Designing a minibinder for DNA polymerase III subunit chi

How can a small protein cover a surface that is both greasy and charged? This site on the gammaproteobacterial DNA polymerase III subunit chi mixes aromatic side chains with arginines. Burying the rings can be rewarding, but any charge buried alongside them needs a partner to replace the water it loses.

Target sequence: MPPRATEPAAAVATRIEFYVLATAGEAACLATACRLVDKARSQGLSVWIRTTSAAQSAAIDRELWTWRRGSFIAHRIHAPGRRPWPVLIGTGAPPESHRALLLNLADDVPDGFEACSRLIEIVDAREDILAASRARYKVYRDRGFAPSTVRL

Starting binder, 88 residues: RSPVRVLSASYSYDRGGDEAEIRMELERDGRVFRVRARITYRDGLYTIRFSIENADLAIEAEFTLPTLREAFENAEEFPEEEIRRFLQ

Predicted structure:
């Protein structure tokens, strides 16, 4: 299928990928998030991890510190005036420095995703999570994006 | 007094899993300091080795810490503390 702005010079729409897990549960989501962040960091990419709440931010922050021995993922929860690290966690839109990869753990369409090079959605097999993910997929499709699916 | 500013920072790590390196240029009162922090992991512990330099200062230091979090927090905090001490 041709791009929406047929063959525009240098314009690149956000690549959207849904990572769909066979198992249900937050732990599988967090483990997958850590693996994807690790891969992105090995490629030199900055990462914005988008969460729904402070509790979810604390959960992924804790997981990133402990998910694998020998991990060296510099990350922190984003706050005004705090020095940015290569991986930031927050509930809002990514700052300009962190638009290479938006990793969405929340259940709604992330503000500012169009300014990012990549958007990754992580979806586990819980029924409510699947339903919310289908709603976001439709929104992306309706806005002219062509999300792809990776089954794990 | 002016805060320590970060002029540049780069974070890299060896995907083989044994070390990371942080390079920073820090500035205070018009003075620029080059900082290198190398973090390695061995036998359950993280060792961070610092080099902090400018024309008038050369500091090397090493700490061994039980967690990655402490290692990265030290990578940020120790150079600032040393620069402030030097410029006091």
């Amino acid at each position: 299928m041709p791009p929406r702005a047929t063959e525009p010079a240098a314009a690149v729409a956000t690549r959207i990928e849904f990572y769909v897990l066979a198992t249900a549960g937050e732990a599988a989501c967090l483990a997958t998030a850590c693996r994807l962040v690790d891969k992105a960091r090995s490629q030199g990419l900055s990462v914005w991890i988008r969460t729904t709440s402070a509790a979810q931010s604390a959960a992924i922050d804790r997981e990133l510190w402990t998910w694998r021995r020998g991990s060296f993922i510099a990350h922190r929860i984003h706050a005004p005036g705090r020095r940015p690290w290569p991986v930031l966690i927050g509930t809002g839109a990514p700052p300009e420095s962190h638009r290479a990869l938006l990793l969405n753990l929340a259940d709604d369409v992330p503000d500012g995703f169009e300014a990012c090079s990549r958007l990754i959605e992580i979806v586990d097999a819980r029924e409510d999570i699947l339903a919310a993910s289908r709603a976001r997929y439709k929104v992306y499709r309706d806005r002219g994006f062509a999300p792809s699916t990776v089954r794990l | 007094r002016s805060p320590v500013r970060v002029l540049s920072a780069s974070y890299s790590y060896d995907r083989g899993g044994d070390e990371a390196e942080i390079r920073m240029e820090l500035e205070r009162d018009g003075r620029v300091f080059r900082v290198r922090a190398r973090i390695t992991y061995r036998d359950g512990l993280y060792t961070i080795r610092f080099s902090i330099e400018n024309a008038d200062l050369a500091i090397e230091a090493e700490f061994t810490l039980p967690t990655l979090r402490e290692a990265f927090e030290n990578a940020e905090e120790f150079p600032e503390e040393e620069i402030r001490r030097f410029l006091q």

The binder's strands and helix 1 initially gather around target F72 and reach target W65 and W85, while its helix glutamates meet target R76 and R83. Every mutation is in the binder, and each mutant is compared with the working design, the best so far. All structures here, and all gains, losses and ties, are computed rather than measured.

1. Would you keep the G17P, V32T mutant or drop it? Result: Drop it; predicted binding suffers greatly. No reliable complex emerges, yet neither the loop glycine nor the strand 3 valine has a steady target contact to lose. The cause may lie within the binder, since proline restricts a loop and threonine makes a strand position more polar.

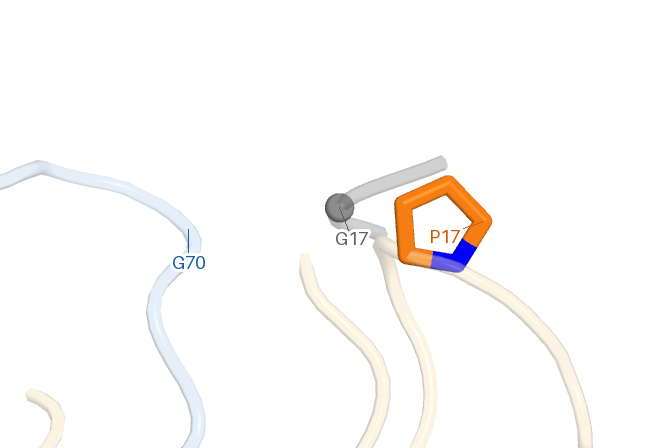
G17P near target G70, with the old side chain gray, the new one orange and target residues blue. Each close-up shows one of several predicted models, with close polar atoms joined by dashes; a bond that most other predictions lack is treated as absent in the text.

2. Is weaker binding predicted with E19D and E76I? Result: Yes, much weaker binding is predicted, with no dependable placement on the target. Binder E19, on strand 2, only grazes target F72. Binder E76, on helix 1, forms a salt bridge with target R76 and rests against target R83. Isoleucine cannot pair with either charge, which may contribute.

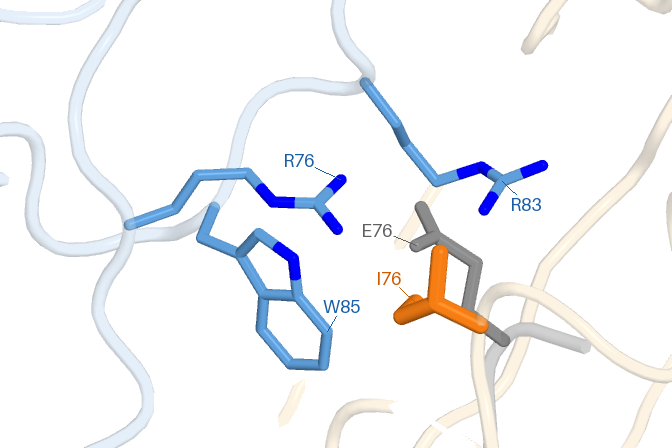
E76I with target R76, R83 and W85.

3. What happens to affinity when R69T and E76K are introduced? Result: Predicted affinity falls steeply, and the binding mode becomes uncertain. On helix 1, binder R69 lies against target W65, which a short threonine may not reach. Lysine at 76 would bring a positive charge toward target R76. Either mutation could be responsible.

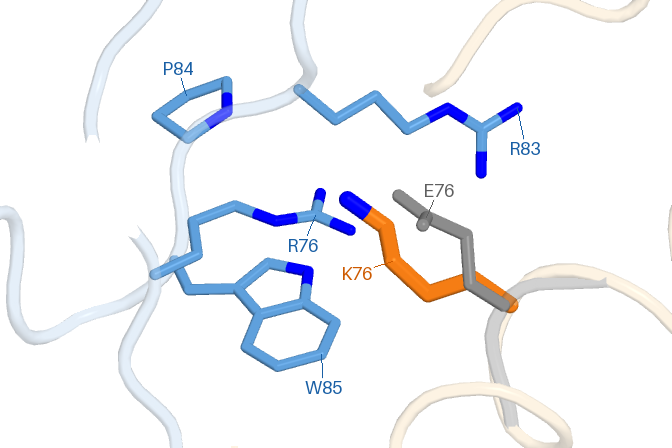
E76K overlaid on the working design's pose, with target R76, R83, P84 and W85.

4. Is A20M with E76L positive, negative or null for affinity? Result: Negative, by prediction. Methionine on strand 2 touches target F72 as the alanine does. Leucine packs against target R83 and W85 but gives up the salt bridge to target R76. Binder Y11 also loses its backbone hydrogen bond to target R41 and its contact with target A74, so the larger greasy groups may be shifting the fit.

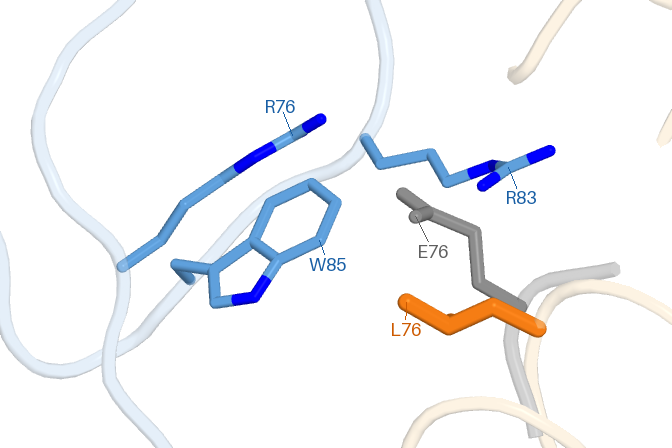
E76L with target R76, R83 and W85.

5. Might Y46V and E73F make this a weaker binder? Result: Yes, a far weaker one in the prediction, which finds no convincing complex. Binder Y46, on strand 4, helps enclose target F72, and valine probably leaves a gap there. Binder E73, on helix 1, just brushes target W85; a ring in its place does not rescue the mutant.

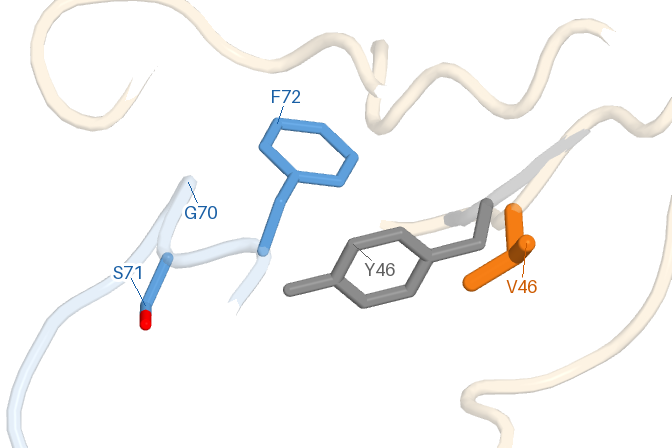
Y46V overlaid on the working design's pose, with target G70, S71 and F72.

6. Is the E19A, E80R mutant one to keep or drop? Result: Either way; predicted binding hardly shifts, so the working design stays. Position 19 still grazes target F72. On helix 1, arginine at 80 turns a salt bridge with target R83 into a meeting of like charges, and binder E76 lets go of target R76 and R83. New hydrogen bonds, from binder Y11 to target R83 and binder E76 to target W85, may compensate. These salt bridges appear negotiable.

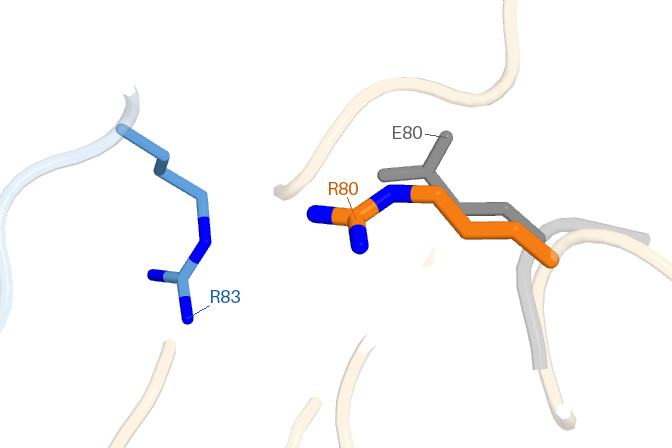
E80R with target R83.

7. Should one expect Y11W and I39M to weaken binding? Result: No; one would expect much better binding, and this becomes the working design. On strand 1, binder Y11 covers target A74 and P86, with a backbone hydrogen bond to target R41. Tryptophan lacks that bond but extends the packing to target W85, plausibly because its broader ring spans more nonpolar surface. Methionine on strand 3 retains isoleucine's contact with target F72. Elsewhere, binder D18 gains a salt bridge to target R68, and the backbone of binder V4 bonds to target R83. The two mutations share the credit.

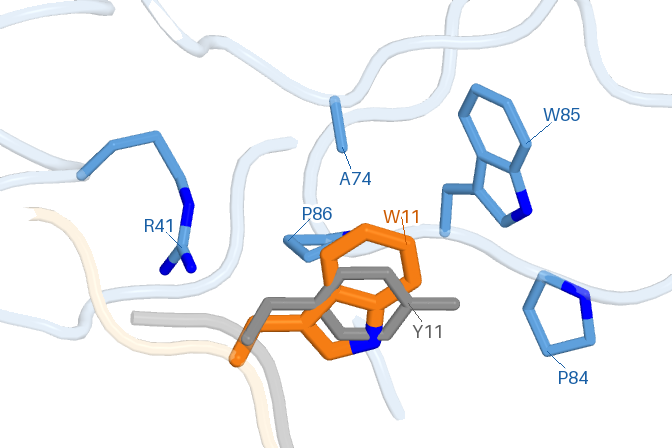
Y11W with target R41, A74, P84, W85 and P86.

8. How does affinity respond to E19K and P66A? Result: It is predicted to plunge, leaving no trustworthy binding mode. Binder E19 and the loop residue P66 make only glancing contact with target F72 and R69, respectively, so contacts explain little. Adding positive charge near an arginine-rich site, or loosening the loop, might be the cause.

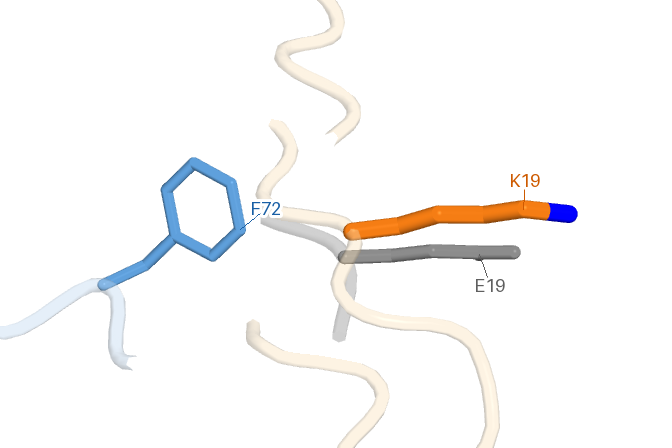
E19K overlaid on the working design's pose, with target F72.

9. How would you rate W11R with E76Y: positive, negative or null? Result: Strongly negative, as computed, with no settled complex. Arginine puts a flexible, charged group where binder W11 covers target A74, W85 and P86, probably a poor match for that nonpolar patch. Tyrosine at 76 also removes the charge that pairs with target R76.

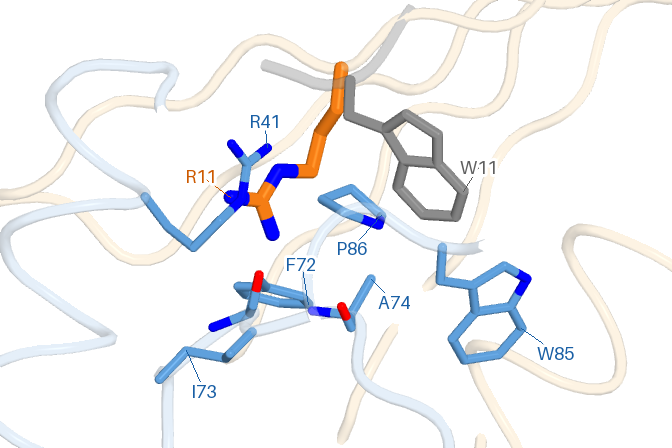
W11R overlaid on the working design's pose, with target R41, F72, I73, A74, W85 and P86.

10. Could you say whether M39L and F72L weaken the binder? Result: Not weaker; stronger, in fact, by prediction, and both mutations join the working design. Leucine at 39 still packs against target F72. On helix 1, binder F72 touches target W65, F72, I73, A74 and W85, whereas leucine keeps only target W65, A74 and W85. Binder Y46 moves its hydrogen bond from the backbone of target G70 to that of target R69, and binder E76 bonds to target W85. A smaller side chain may let its neighbors seat better, though neither mutation is tested alone.

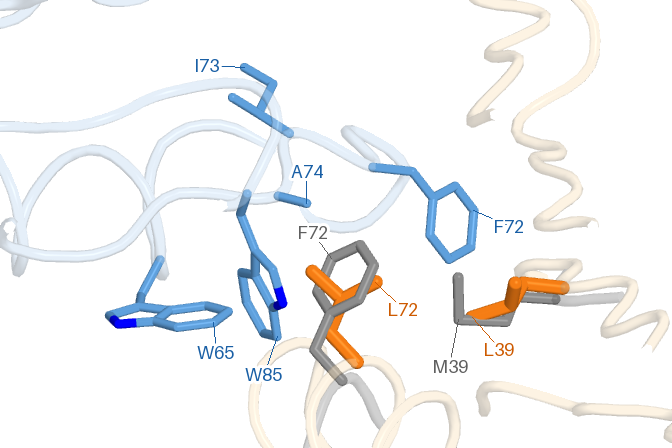
F72L and M39L with target W65, F72, I73, A74 and W85.

11. Would you keep or drop A9R with E80D? Result: Drop it; modelled binding suffers. Binder A9, on strand 1, has no lasting target contact. Arginine there bonds to the backbone of target P84 but sits close to the positive target R83, a likely cost. Aspartate at 80 preserves the salt bridge to target R83. Meanwhile, binder Y46 slips from target R69 back to G70, and binder Y13 loses touch with target S71.

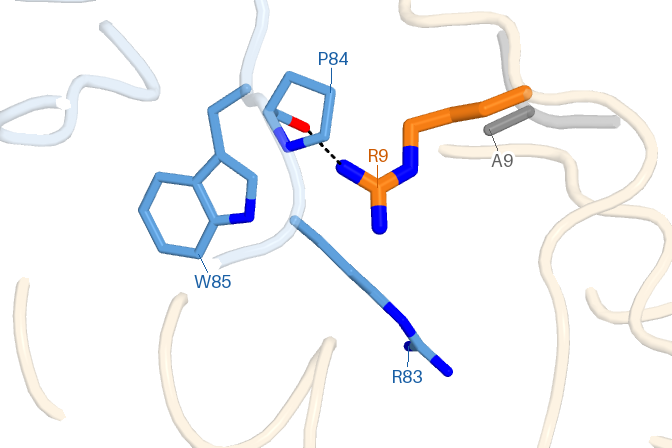
A9R with target R83, P84 and W85.

12. Is the Y46M, P66E mutant expected to bind less well? Result: Yes, far weaker binding is predicted, and its placement is unresolved. Binder Y46 packs against target R69 and F72 and bonds to the backbone of target R69; methionine offers neither ring nor hydroxyl. Binder P66 now bonds to target R69 through its backbone. Glutamate could in principle do likewise, but may change the loop's shape.

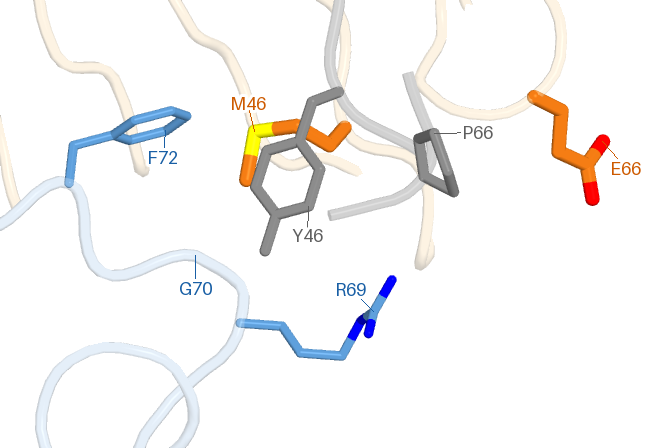
Y46M and P66E overlaid on the working design's pose, with target R69, G70 and F72.

13. What do Y13F and P66S do to affinity? Result: Computed affinity falls sharply, with no credible complex. Binder Y13, on strand 1, nestles among target D38, R41, S42, S71 and F72 and hydrogen-bonds to target D38 and R68. Phenylalanine keeps the ring but lacks the hydroxyl, which may leave those charges unsatisfied. Serine may also relax the loop that meets target R69.

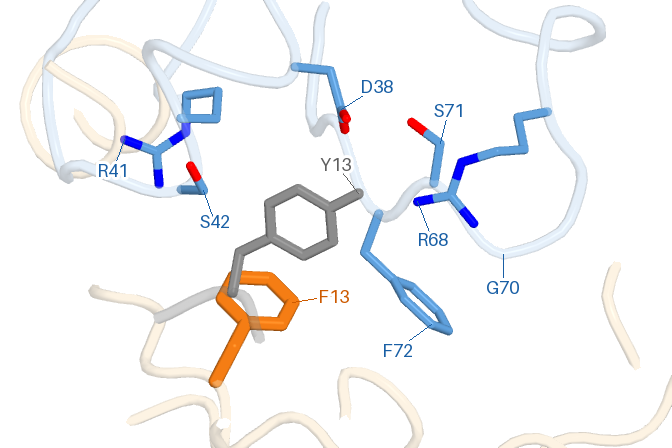
Y13F overlaid on the working design's pose, with target D38, R41, S42, R68, G70, S71 and F72.

14. Does R15D with L39K rate as positive, negative or null? Result: Very negative, according to the prediction, which cannot place the binder reliably. Binder R15, in a loop, touches target S42 and forms a salt bridge with target D38, which aspartate would tend to repel. Lysine at 39 would put a charge into the greasy packing around target F72.

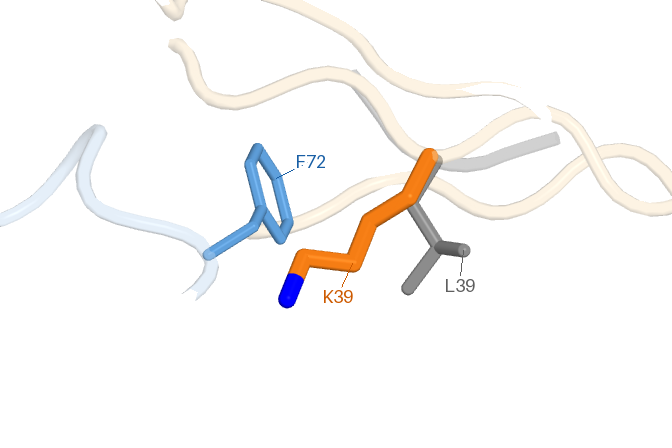
L39K overlaid on the working design's pose, with target F72.

15. Is the binder any weaker with Y13F and Y46Q? Result: Yes, it is predicted to be much weaker and finds no clear seat. Position 13 again loses the hydroxyl that serves target D38 and R68. Glutamine at 46 can form hydrogen bonds but has no ring to lay against target F72. Both Y13F mutants fare badly, which suggests the hydroxyl matters, although each carries another suspect mutation.

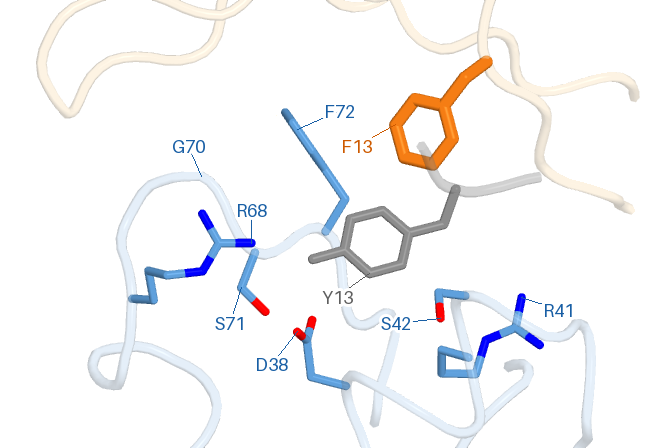
Y13F overlaid on the working design's pose, with target D38, R41, S42, R68, G70, S71 and F72.

16. Should the Y41D, L72K mutant be kept or dropped? Result: Drop it; predicted binding suffers severely, and no firm pose remains. Binder Y41, on strand 3, bonds to target R69 and covers target R69, G70 and F72. Binder L72 fits against target W65, A74 and W85. Both mutations put charges into packed positions, where shedding water is probably costly.

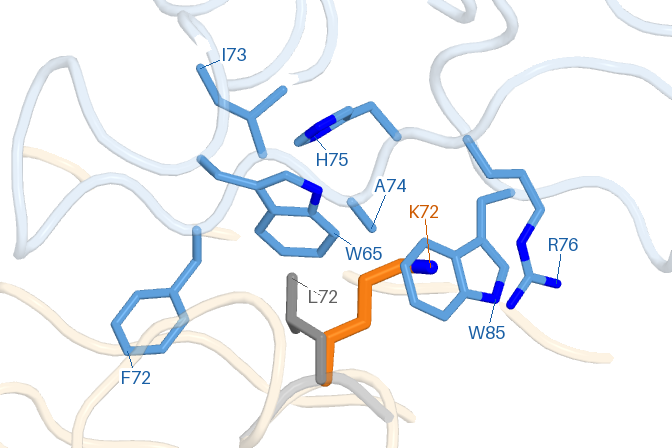
L72K overlaid on the working design's pose, with target W65, F72, I73, A74, H75, R76 and W85.

17. Would one expect poorer binding from D18E and E80Q? Result: Yes, weaker binding is expected. Binder D18, on strand 2, pairs with target R68 and touches target G70, while the longer glutamate only skims that loop. Glutamine at 80 loses the salt bridge to target R83, though binder E76 takes it up. Binder V4 and Y13 lose hydrogen bonds to target R83 and R68, respectively, and binder Y46 reverts to target G70. Since position 80 tolerates arginine in mutant 6, reach at 18 may be the larger issue.

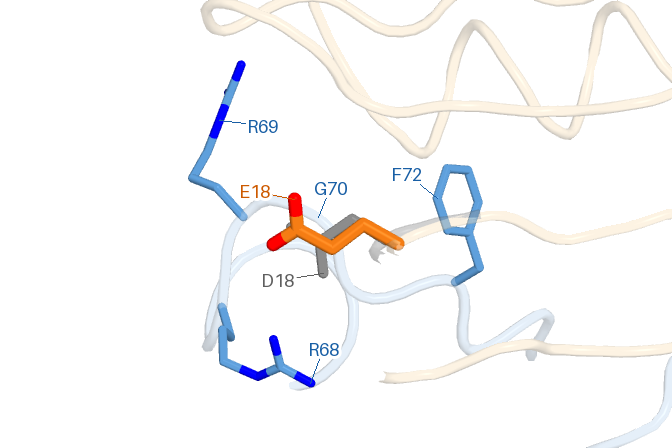
D18E with target R68, R69, G70 and F72.

18. Where does affinity go with R15M and L39D? Result: Far down, in the prediction, with no well-defined complex. Methionine at 15 could still pack but cannot form arginine's salt bridge with target D38. Aspartate at 39, like lysine before it, probably makes a poor neighbor for the ring of target F72.

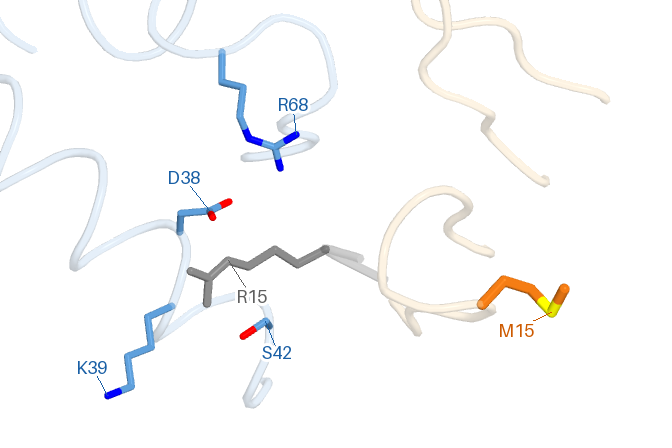
R15M overlaid on the working design's pose, with target D38, K39, S42 and R68.

19. Would you call L39V with G44E positive, negative or null? Result: Strongly negative for predicted affinity. Valine still touches target F72, but glutamate loses the backbone hydrogen bond that binder G44, in a loop, makes to target R69. Binder D18 releases target R68 and G70, and binder Y46 again shifts to target G70. The loop may need glycine's flexibility, or the shorter valine may alter the fit.

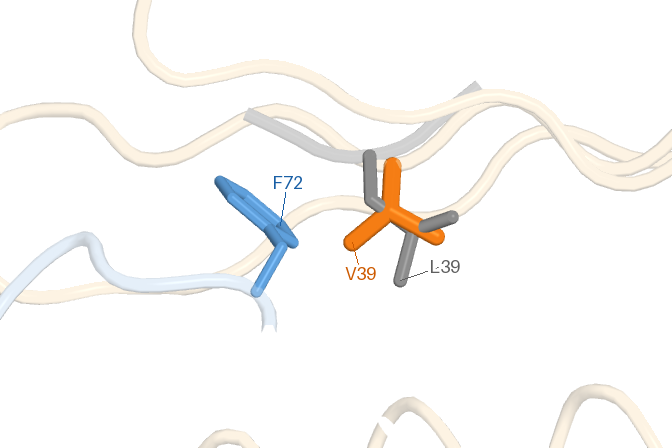
L39V with target F72.

The best design is mutant 10, which differs from the start by Y11W, I39L and F72L and is predicted to bind far better.

Final sequence: RSPVRVLSASWSYDRGGDEAEIRMELERDGRVFRVRARLTYRDGLYTIRFSIENADLAIEAEFTLPTLREALENAEEFPEEEIRRFLQ

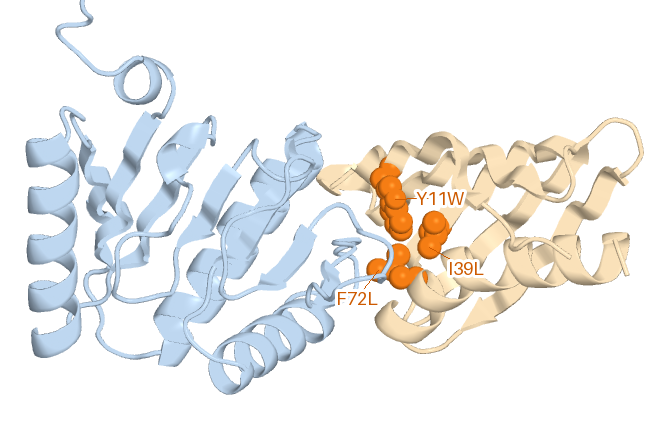
The whole final complex, with the target pale blue, the binder pale orange and side chains that differ from the start as orange spheres.

What does this target want? Because the mutations come in pairs, preferences at single positions remain inferences. The predictions favor an uncharged enclosure for target F72, built from binder A20, L39, Y41, Y46 and L68. Beside it, they favor a broad tryptophan at 11 over target A74, W85 and P86, and a compact leucine at 72 against target W65, A74 and W85.

Around that core, they favor well-placed polar groups: tyrosine at 13 for target D38 and R68, arginine at 15 for target D38, and aspartate at 18 for target R68. Binder Y41 and Y46, with the backbones of binder G44 and P66, hold target R69. Glutamate at 76 suits target R76 and W85, while the charge at 80 seems less important.

The predictions argue against charges at binder positions 11, 39, 41 and 72, against replacing the interface tyrosines, and against disturbing loop glycines and prolines, even those with little target contact.